Designing a minibinder against an NADPH-dependent FMN reductase

The target is an NADPH-dependent FMN reductase from Bacillota, or possibly one domain of it.

Target sequence: MSKILFMNTSPDKNGNTFQMGTDYLKGIKYDILQMADYKIYQYGQVFEDDQIKEMFIQIKTADTLVIGSPVYWYSVGGLLKTFFDRIYMLPEAKTLRGKKLYFFAQGGAPSQEAVDTIEYLIKNACRVTGMELKGFAVGVSELNNMEKPE

Starting binder, 92 residues: GPPLSPRAQAAAREAEEELRQLAREEGREVTPELLEAFRNFTQRVGQAVQAGRVPKPDPVEEFAQVAERLGFNQGPVFDLAIDAYQLLKANN

Predicted structure:
Amino acid sequence: MSKILFMNTSPDKNGNTFQMGTDYLKGIKYDILQMADYKIYQYGQVFEDDQIKEMFIQIKTADTLVIGSPVYWYSVGGLLKTFFDRIYMLPEAKTLRGKKLYFFAQGGAPSQEAVDTIEYLIKNACRVTGMELKGFAVGVSELNNMEKPE
Amino acid sequence: GPPLSPRAQAAAREAEEELRQLAREEGREVTPELLEAFRNFTQRVGQAVQAGRVPKPDPVEEFAQVAERLGFNQGPVFDLAIDAYQLLKANN
């Protein structure tokens, strides 16, 4: 059976992004990773209490990632962007290769430029890491029509 | 910046052999352009490590873009860049 991990990347652990993800995955077995519970410093900041390796302990066990992000400043939230910045030089990031990714973002009425920016980022993150992009949705309507992970 | 130490130079040469191995596995050639991009990456990363600085990601991005244009699968290219960095860091 495929192991599914829902990664909520919003700073609000119980906000709209979380609710959209749990609604989307209703009836499906999955684990939850709240990115806001981890101390992840930006690229180039080196502190002993950094928890990106701990986060990857959970990530590496999943076959499928469902990543949810708010739309901030025409893009994904800062937690997710920081995560992507950190994977370039991280040996644990090699475990992303081959995973399936279902991505969604939530926001009121994001502009087409914001949607295009997010899609460009996610497609390139998948291309670089070797994840297979299985679905991409912005907003509740698109998420409701997105194929569910098995 | 200053040239890499002999240990770091040896590590860079070892990393180049890993690039050649990846090319062989994918049925590709290590063109002069690809080798130059890889050497720029290892030199800039190695110099930053030697100086106690955090390497910038742009040499990795530049190398990966050349490899993609030449038809390399990007997952293994990403893994190679990580391995090369770790090798240079270990031999500083």
């Amino acid at each position: 059976m495929s192991k599914i991990l829902f990664m909520n990347t919003s700073p609000d652990k119980n906000g709209n992004t979380f609710q959209m993800g749990t609604d989307y995955l209703k009836g499906i077995k999955y684990d939850i990773l709240q990115m806001a519970d981890y101390k992840i410093y930006q690229y180039g900041q080196v502190f002993e209490d950094d928890q990106i390796k701990e986060m990857f302990i959970q990530i590496k066990t999943a076959d499928t990632l469902v990543i949810g992000s708010p739309v901030y400043w025409y893009s994904v939230g800062g937690l997710l962007k920081t995560f992507f910045d950190r994977i370039y030089m991280l040996p644990e990031a090699k475990t992303l290769r081959g995973k399936k990714l279902y991505f969604f973002a939530q926001g009121g009425a994001p502009s087409q430029e914001a949607v295009d920016t997010i899609e460009y980022l996610i497609k390139n993150a998948c291309r670089v890491t070797g994840m297979e992009l299985k679905g991409f949705a912005v907003g509740v309507s698109e998420l409701n029509n997105m194929e569910k992970p098995e | 910046g200053p040239p890499l130490s002999p240990r770091a130079q040896a590590a860079a040469r070892e990393a180049e052999e890993e690039l050649r191995q990846l090319a062989r596995e994918e049925g590709r050639e290590v063109t002069p352009e690809l080798l130059e991009a890889f050497r720029n990456f290892t030199q800039r990363v190695g110099q930053a490590v030697q100086a106690g600085r955090v390497p910038k990601p742009d040499p990795v991005e530049e190398f990966a873009q050349v490899a993609e244009r030449l038809g390399f699968n990007q997952g293994p290219v990403f893994d190679l860049a990580i391995d090369a960095y770790q090798l240079l860091k270990a031999n500083n």

The site on the target includes the aromatic and nonpolar residues Tyr43, Ile87, Tyr88, Met89, Leu90, Pro91 and Val128, along with the positively charged Lys94, Arg97 and Arg127. The binder meets it mainly through helix 3, the loop before it, and helix 4.

All structures and binding outcomes here are computed, and none has been checked by experiment. Each design is made from, and compared with, the best one so far, called the template.

What happens with glutamate in place of Asp79, on the binder's helix 4?

Prediction: Binding is weaker. Asp79 lies against the target's Lys94 and forms a salt bridge with Arg97. Glutamate keeps the charge and adds one carbon, but this design cannot be placed reliably on the target, so no new contacts explain the result.

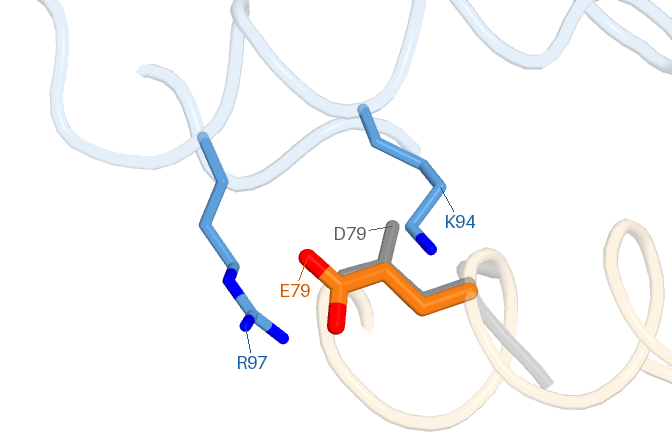
Glutamate (orange) in place of Asp79 (gray), overlaid on the template's pose, with the target's Lys94 and Arg97 in blue. The close-ups each come from a single predicted structure, whose polar contacts are dashed; the text follows the consensus of the predictions, so the two can differ.

And with tryptophan in place of Asp79?

Prediction: Binding is reduced, and again the binding arrangement is uncertain. A bulky, neutral ring cannot replace the salt bridge to the target's Arg97, though charge alone cannot account for both results, since glutamate keeps it.

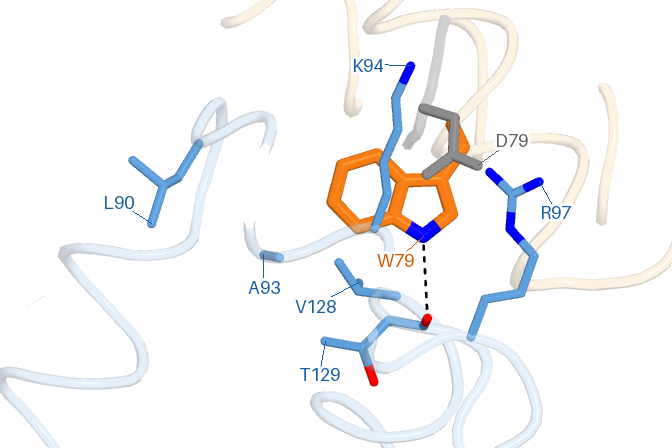
Tryptophan in place of Asp79, with target residues including Lys94 and Arg97.

What if alanine in place of Gly75 accompanies glutamate in place of Asp79, both on helix 4?

Prediction: Binding is improved, and this design becomes the template. Gly75 only grazes the target, whereas alanine rests against its Arg97, and Glu79 makes the same contacts as the aspartate. Since glutamate alone does worse, alanine seems to make the difference, perhaps by steadying the helix as well as adding contact.

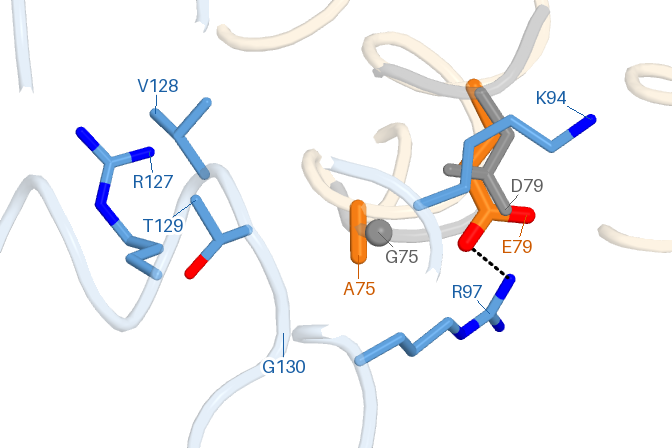
Alanine in place of Gly75 and glutamate in place of Asp79, with target residues including Lys94 and Arg97.

How does the binder fare with aspartate in place of Pro76, next along the helix?

Prediction: Binding is stronger, and the mutation is kept. Proline merely leans on the target's Arg97, while aspartate pairs with its charge, a likely source of the gain. Elsewhere, the binder's Phe41 meets the target's Met89, and its Pro57 leaves the target's Tyr43.

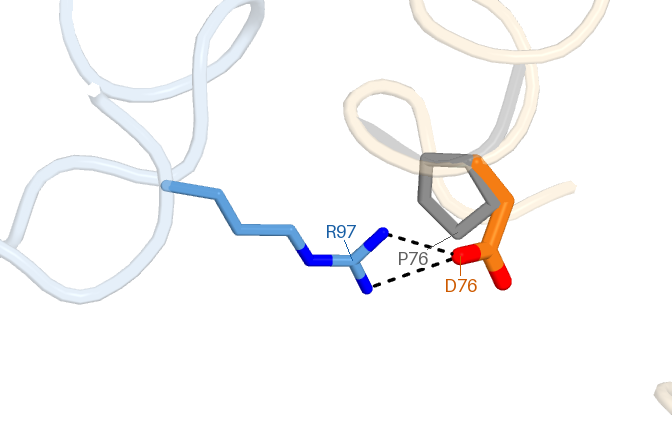
Aspartate in place of Pro76, with the target's Arg97.

What about threonine in place of Val45 on helix 2, with aspartate in place of Glu68 on helix 3?

Prediction: The pair improves binding, and both enter the template. Neither residue at position 45 has lasting contact with the target, and either acid at 68 bridges to the target's Arg127. The shorter acid may hold that bridge with less motion, but neither mutation is tested alone.

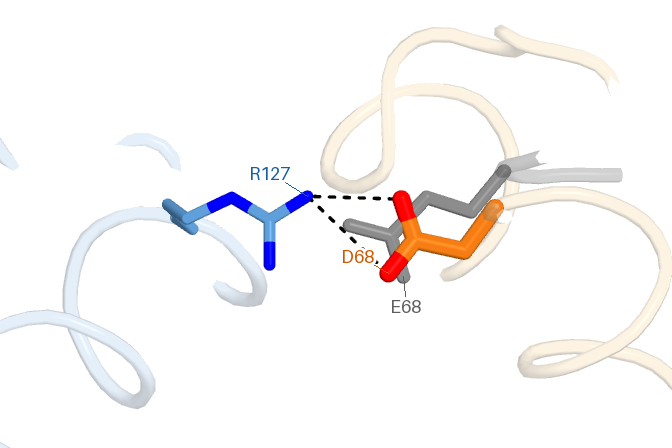
Aspartate in place of Glu68, with the target's Arg127.

What follows from tryptophan in place of Val60 on helix 3 and glutamine in place of Ala75?

Prediction: Binding is reduced. Trp60 adds the target's Tyr88 to valine's contact with Met89. Gln75 still meets the target's Arg97, reaches Gly130 and hydrogen bonds to the backbone of Arg127. The added contacts do not explain the loss, though larger side chains may fit less comfortably.

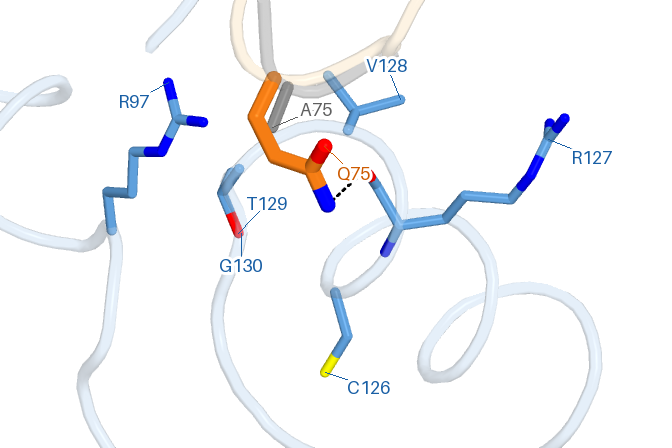
Glutamine in place of Ala75, with target residues including Arg97, Arg127 and Gly130.

How about tyrosine in place of Pro55, in the loop, and valine in place of Ala75?

Prediction: Binding is much weaker. Tyr55 retains the backbone hydrogen bond to the target's Tyr43 but loses proline's contact with Met89. Val75 extends beyond the target's Arg97 to Thr129 and Gly130. A looser loop could be responsible, as could a branched side chain crowding helix 4.

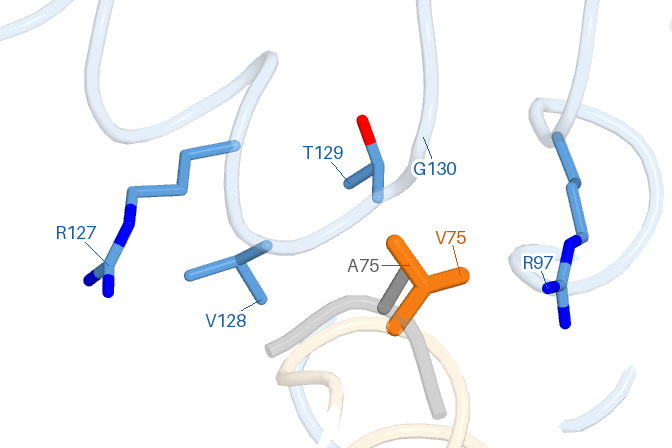
Valine in place of Ala75, with target residues including Arg97, Thr129 and Gly130.

What do we expect from tryptophan in place of both Asp68 and helix 4's Gln86?

Prediction: Weaker binding results. Trp68 touches the target's Arg127 without the salt bridge, and Trp86 sits on the target's Pro91 as glutamine does. The missing charge pair is a plausible cause, although the two effects are not separated.

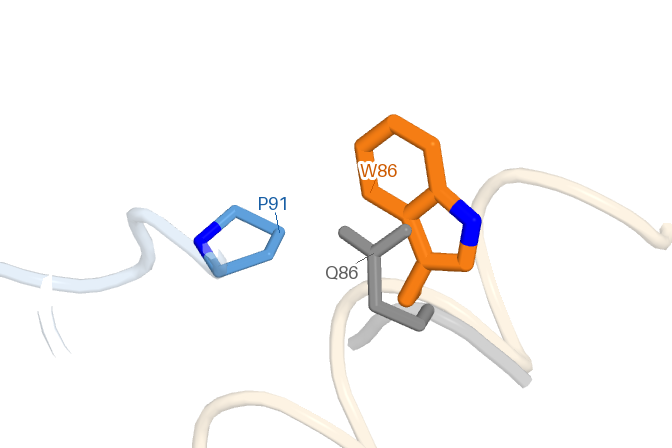
Tryptophan in place of Gln86, with the target's Pro91.

What if helix 4 carries aspartate in place of Glu79 and phenylalanine in place of Asp83?

Prediction: Binding is greatly reduced. Asp79 still pairs with the target's Arg97 but no longer lies along Lys94. Phe83 gives up the salt bridge to that lysine and finds no stable partner. Together, these losses suggest that engaging Lys94 matters.

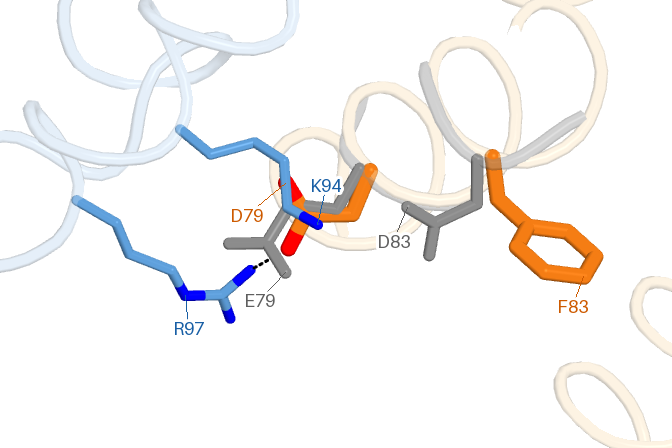
Aspartate in place of Glu79 and phenylalanine in place of Asp83, with the target's Lys94 and Arg97.

And if aspartate in place of Glu79 comes with tyrosine in place of the loop residue Asn73?

Prediction: Binding is reduced. Here Asp79 keeps both of glutamate's partners, and Tyr73, like asparagine, only skims the target. The binder's Ala75 gains a backbone hydrogen bond to the target's Arg97, while its Phe78 loses the target's Ala93 and Thr129. Helix 4 may be seated less well.

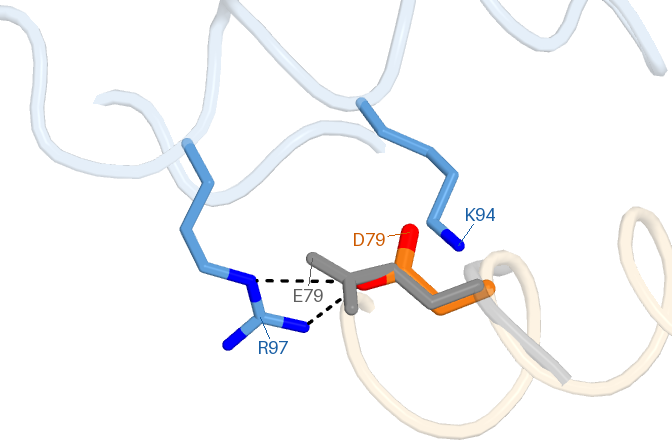
Aspartate in place of Glu79, with the target's Lys94 and Arg97.

On helix 3, what comes of leucine in place of Pro57 and tryptophan in place of Ala64?

Prediction: Binding is stronger, so both are carried forward. Leu57 touches the target's Tyr43 and Tyr88, where proline meets only Tyr43. Trp64 reaches the target's Tyr88 and Val128, where alanine has no consistent contact. The binder's Glu61 also gains a hydrogen bond to Tyr88, and its Gln74 a contact with Val128. Better coverage of this largely nonpolar patch may explain the gain.

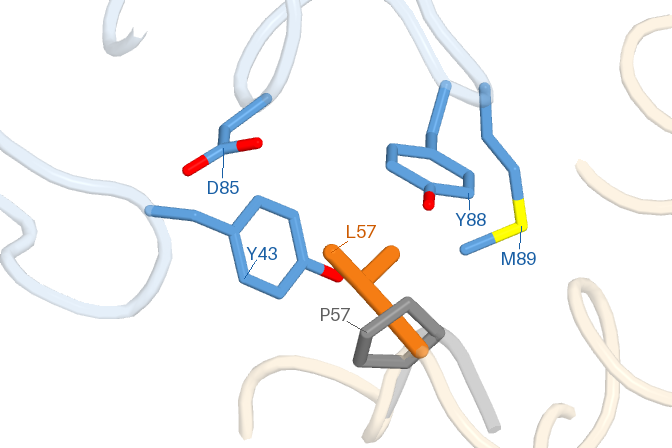
Leucine in place of Pro57, with target residues including Tyr43 and Tyr88.

How does a design fare with phenylalanine in place of Val60 and leucine in place of Gln86?

Prediction: Binding is weaker. Val60 now touches the target's Tyr88 and Met89, but phenylalanine keeps only Tyr88. Leu86 stays on the target's Pro91. The binder's Glu61 and Gln74 also stop resting against Tyr88 and Val128, respectively, so the larger ring may disturb the surrounding fit.

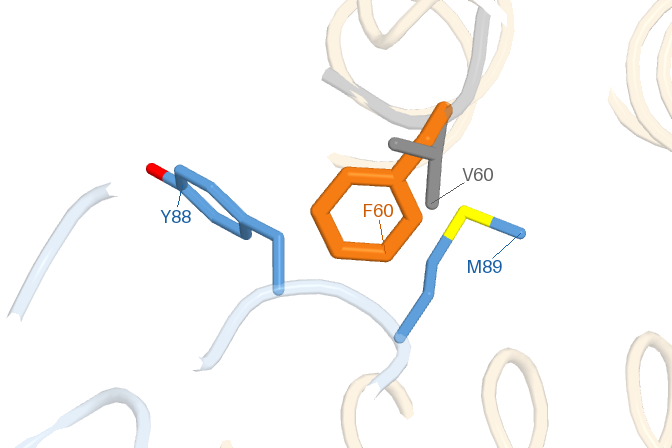
Phenylalanine in place of Val60, with the target's Tyr88 and Met89.

What does glycine in place of Trp64 do?

Prediction: Binding is essentially unchanged, and the template keeps tryptophan. Glycine loses the contacts with the target's Tyr88 and Val128 at no clear cost, which suggests that Leu57 supplies most of the gain from the leucine and tryptophan pair.

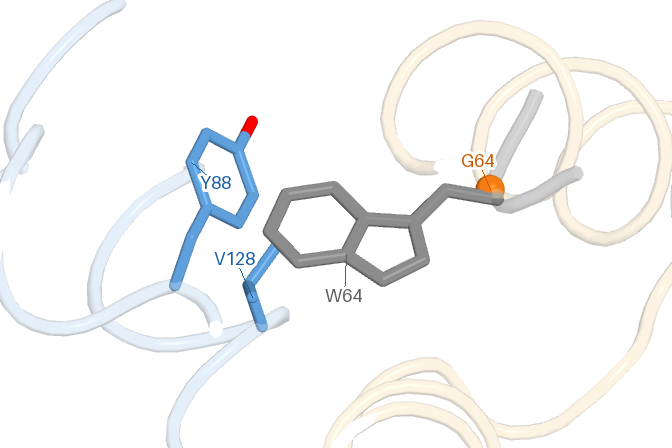
Glycine in place of Trp64, with the target's Tyr88 and Val128.

What about tyrosine in place of Asp68, with tryptophan in place of Ile82 on helix 4?

Prediction: Binding is far weaker, and the binder's placement is too uncertain to assign contacts. In the template, Asp68 pairs with the target's Arg127, and Ile82 nestles among the target's Met89, Leu90, Pro91 and Lys94. Lost charge, crowding or both could be responsible.

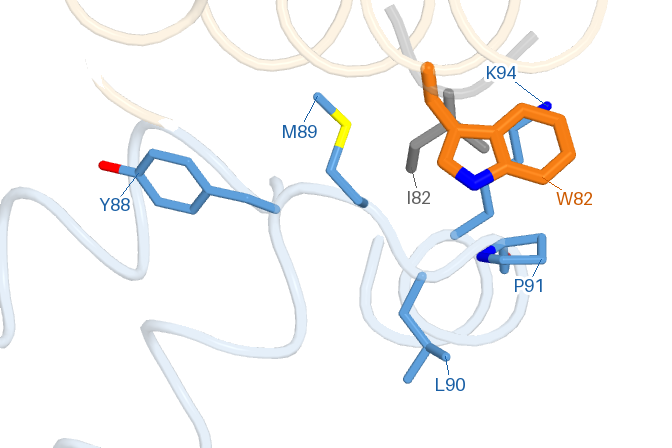
Tryptophan in place of Ile82, with target residues including Met89, Leu90, Pro91 and Lys94.

What follows from methionine in place of Glu61 on helix 3 and glutamine in place of Glu79?

Prediction: The pair reduces binding. Met61 stays against the target's Tyr88 without the hydrogen bond. Gln79 still meets the target's Lys94 but trades the Arg97 salt bridge for a hydrogen bond. The binder's Pro55 and Val60 also lose the target's Met89 and Tyr88, respectively. These losses may add up.

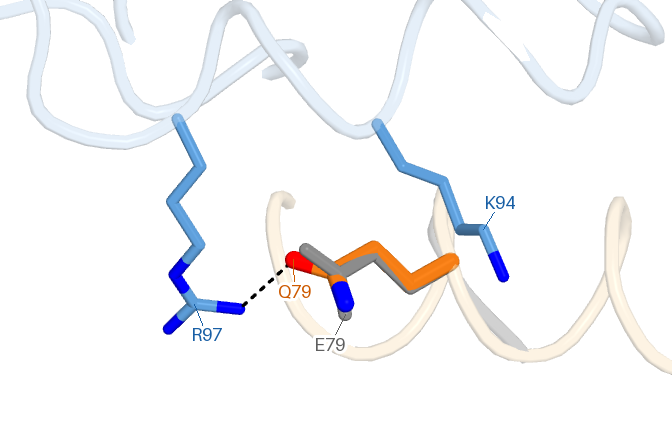
Glutamine in place of Glu79, with the target's Lys94 and Arg97.

What if helix 3 carries alanine in place of Trp64 and isoleucine in place of Val66?

Prediction: Binding stays about the same, and neither mutation is kept. Ala64 only brushes the target's Tyr88, and both it and the binder's Gln74 lose the target's Val128. Neither residue at 66 has a lasting partner. Again, the tryptophan appears dispensable.

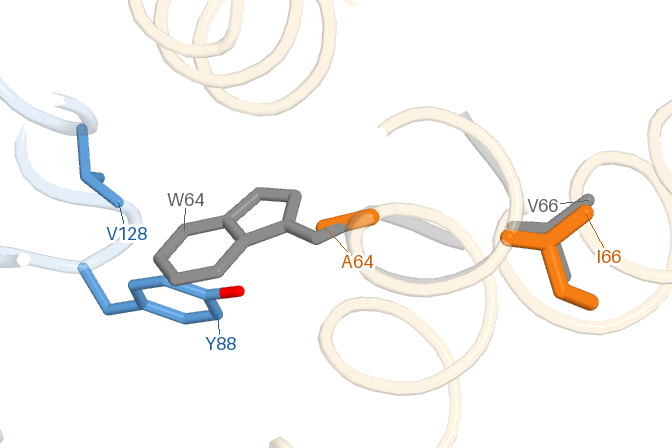
Alanine in place of Trp64 and isoleucine in place of Val66, with the target's Tyr88 and Val128.

And glutamine in place of Glu79 on its own?

Prediction: Binding is about unchanged, and the template retains glutamate. Glutamine again lies along the target's Lys94 and hydrogen bonds to Arg97, while the binder's Ala75 loses contact with that arginine. This salt bridge therefore seems optional, which points to Met61 as the likelier cause of the loss when the two are combined.

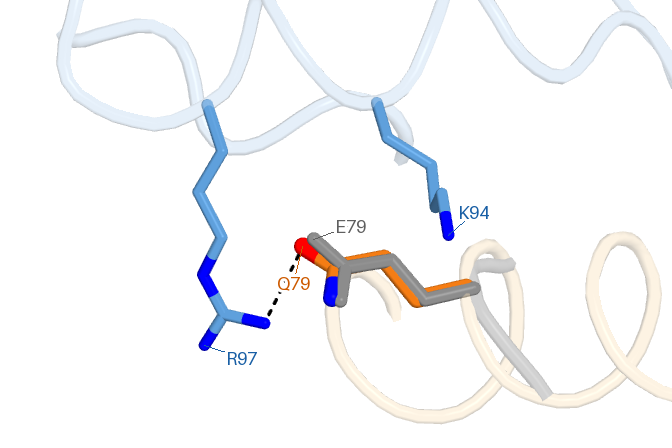
Glutamine in place of Glu79, with the target's Lys94 and Arg97.

The best design overall differs from the start by Thr45, Leu57, Trp64, Asp68, Ala75, Asp76 and Glu79. Its predicted binding is much stronger than the starting binder's, and its interface is modelled with confidence.

Final sequence: GPPLSPRAQAAAREAEEELRQLAREEGREVTPELLEAFRNFTQRTGQAVQAGRVPKLDPVEEFWQVADRLGFNQADVFELAIDAYQLLKANN

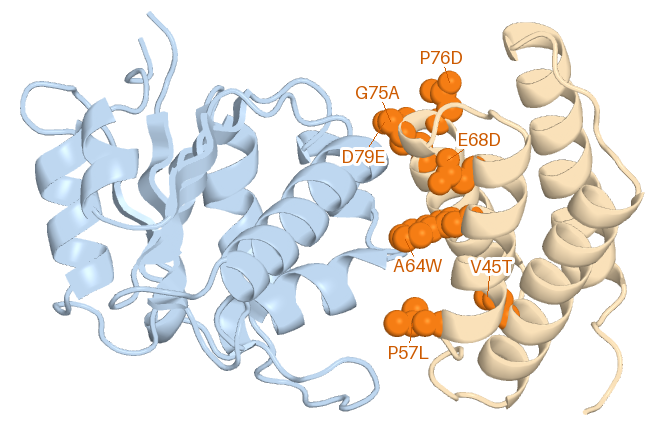
The final complex, with the target in pale blue, the binder in pale orange and the side chains that differ from the start as orange spheres.

What does this target want from a binder? The predictions favor acids facing its positive charges: the binder's Asp68, Asp76 and Asp83 pair with the target's Arg127, Arg97 and Lys94, respectively. In the final template, binder position 79 accepts either glutamate or glutamine.

They also favor nonpolar side chains that fit the surface around the target's Tyr43, Tyr88 and Met89. The binder supplies Pro55, Leu57, Val60, Phe78 and Ile82, with its Glu61 adding a hydrogen bond to Tyr88. Alanine suits binder position 75, while position 64 tolerates large or small residues.

The predictions disfavor extra bulk at binder positions 60, 75 and 82, and aromatic rings in place of the acids at 68 and 83, although each of these cautions rests on designs carrying two mutations.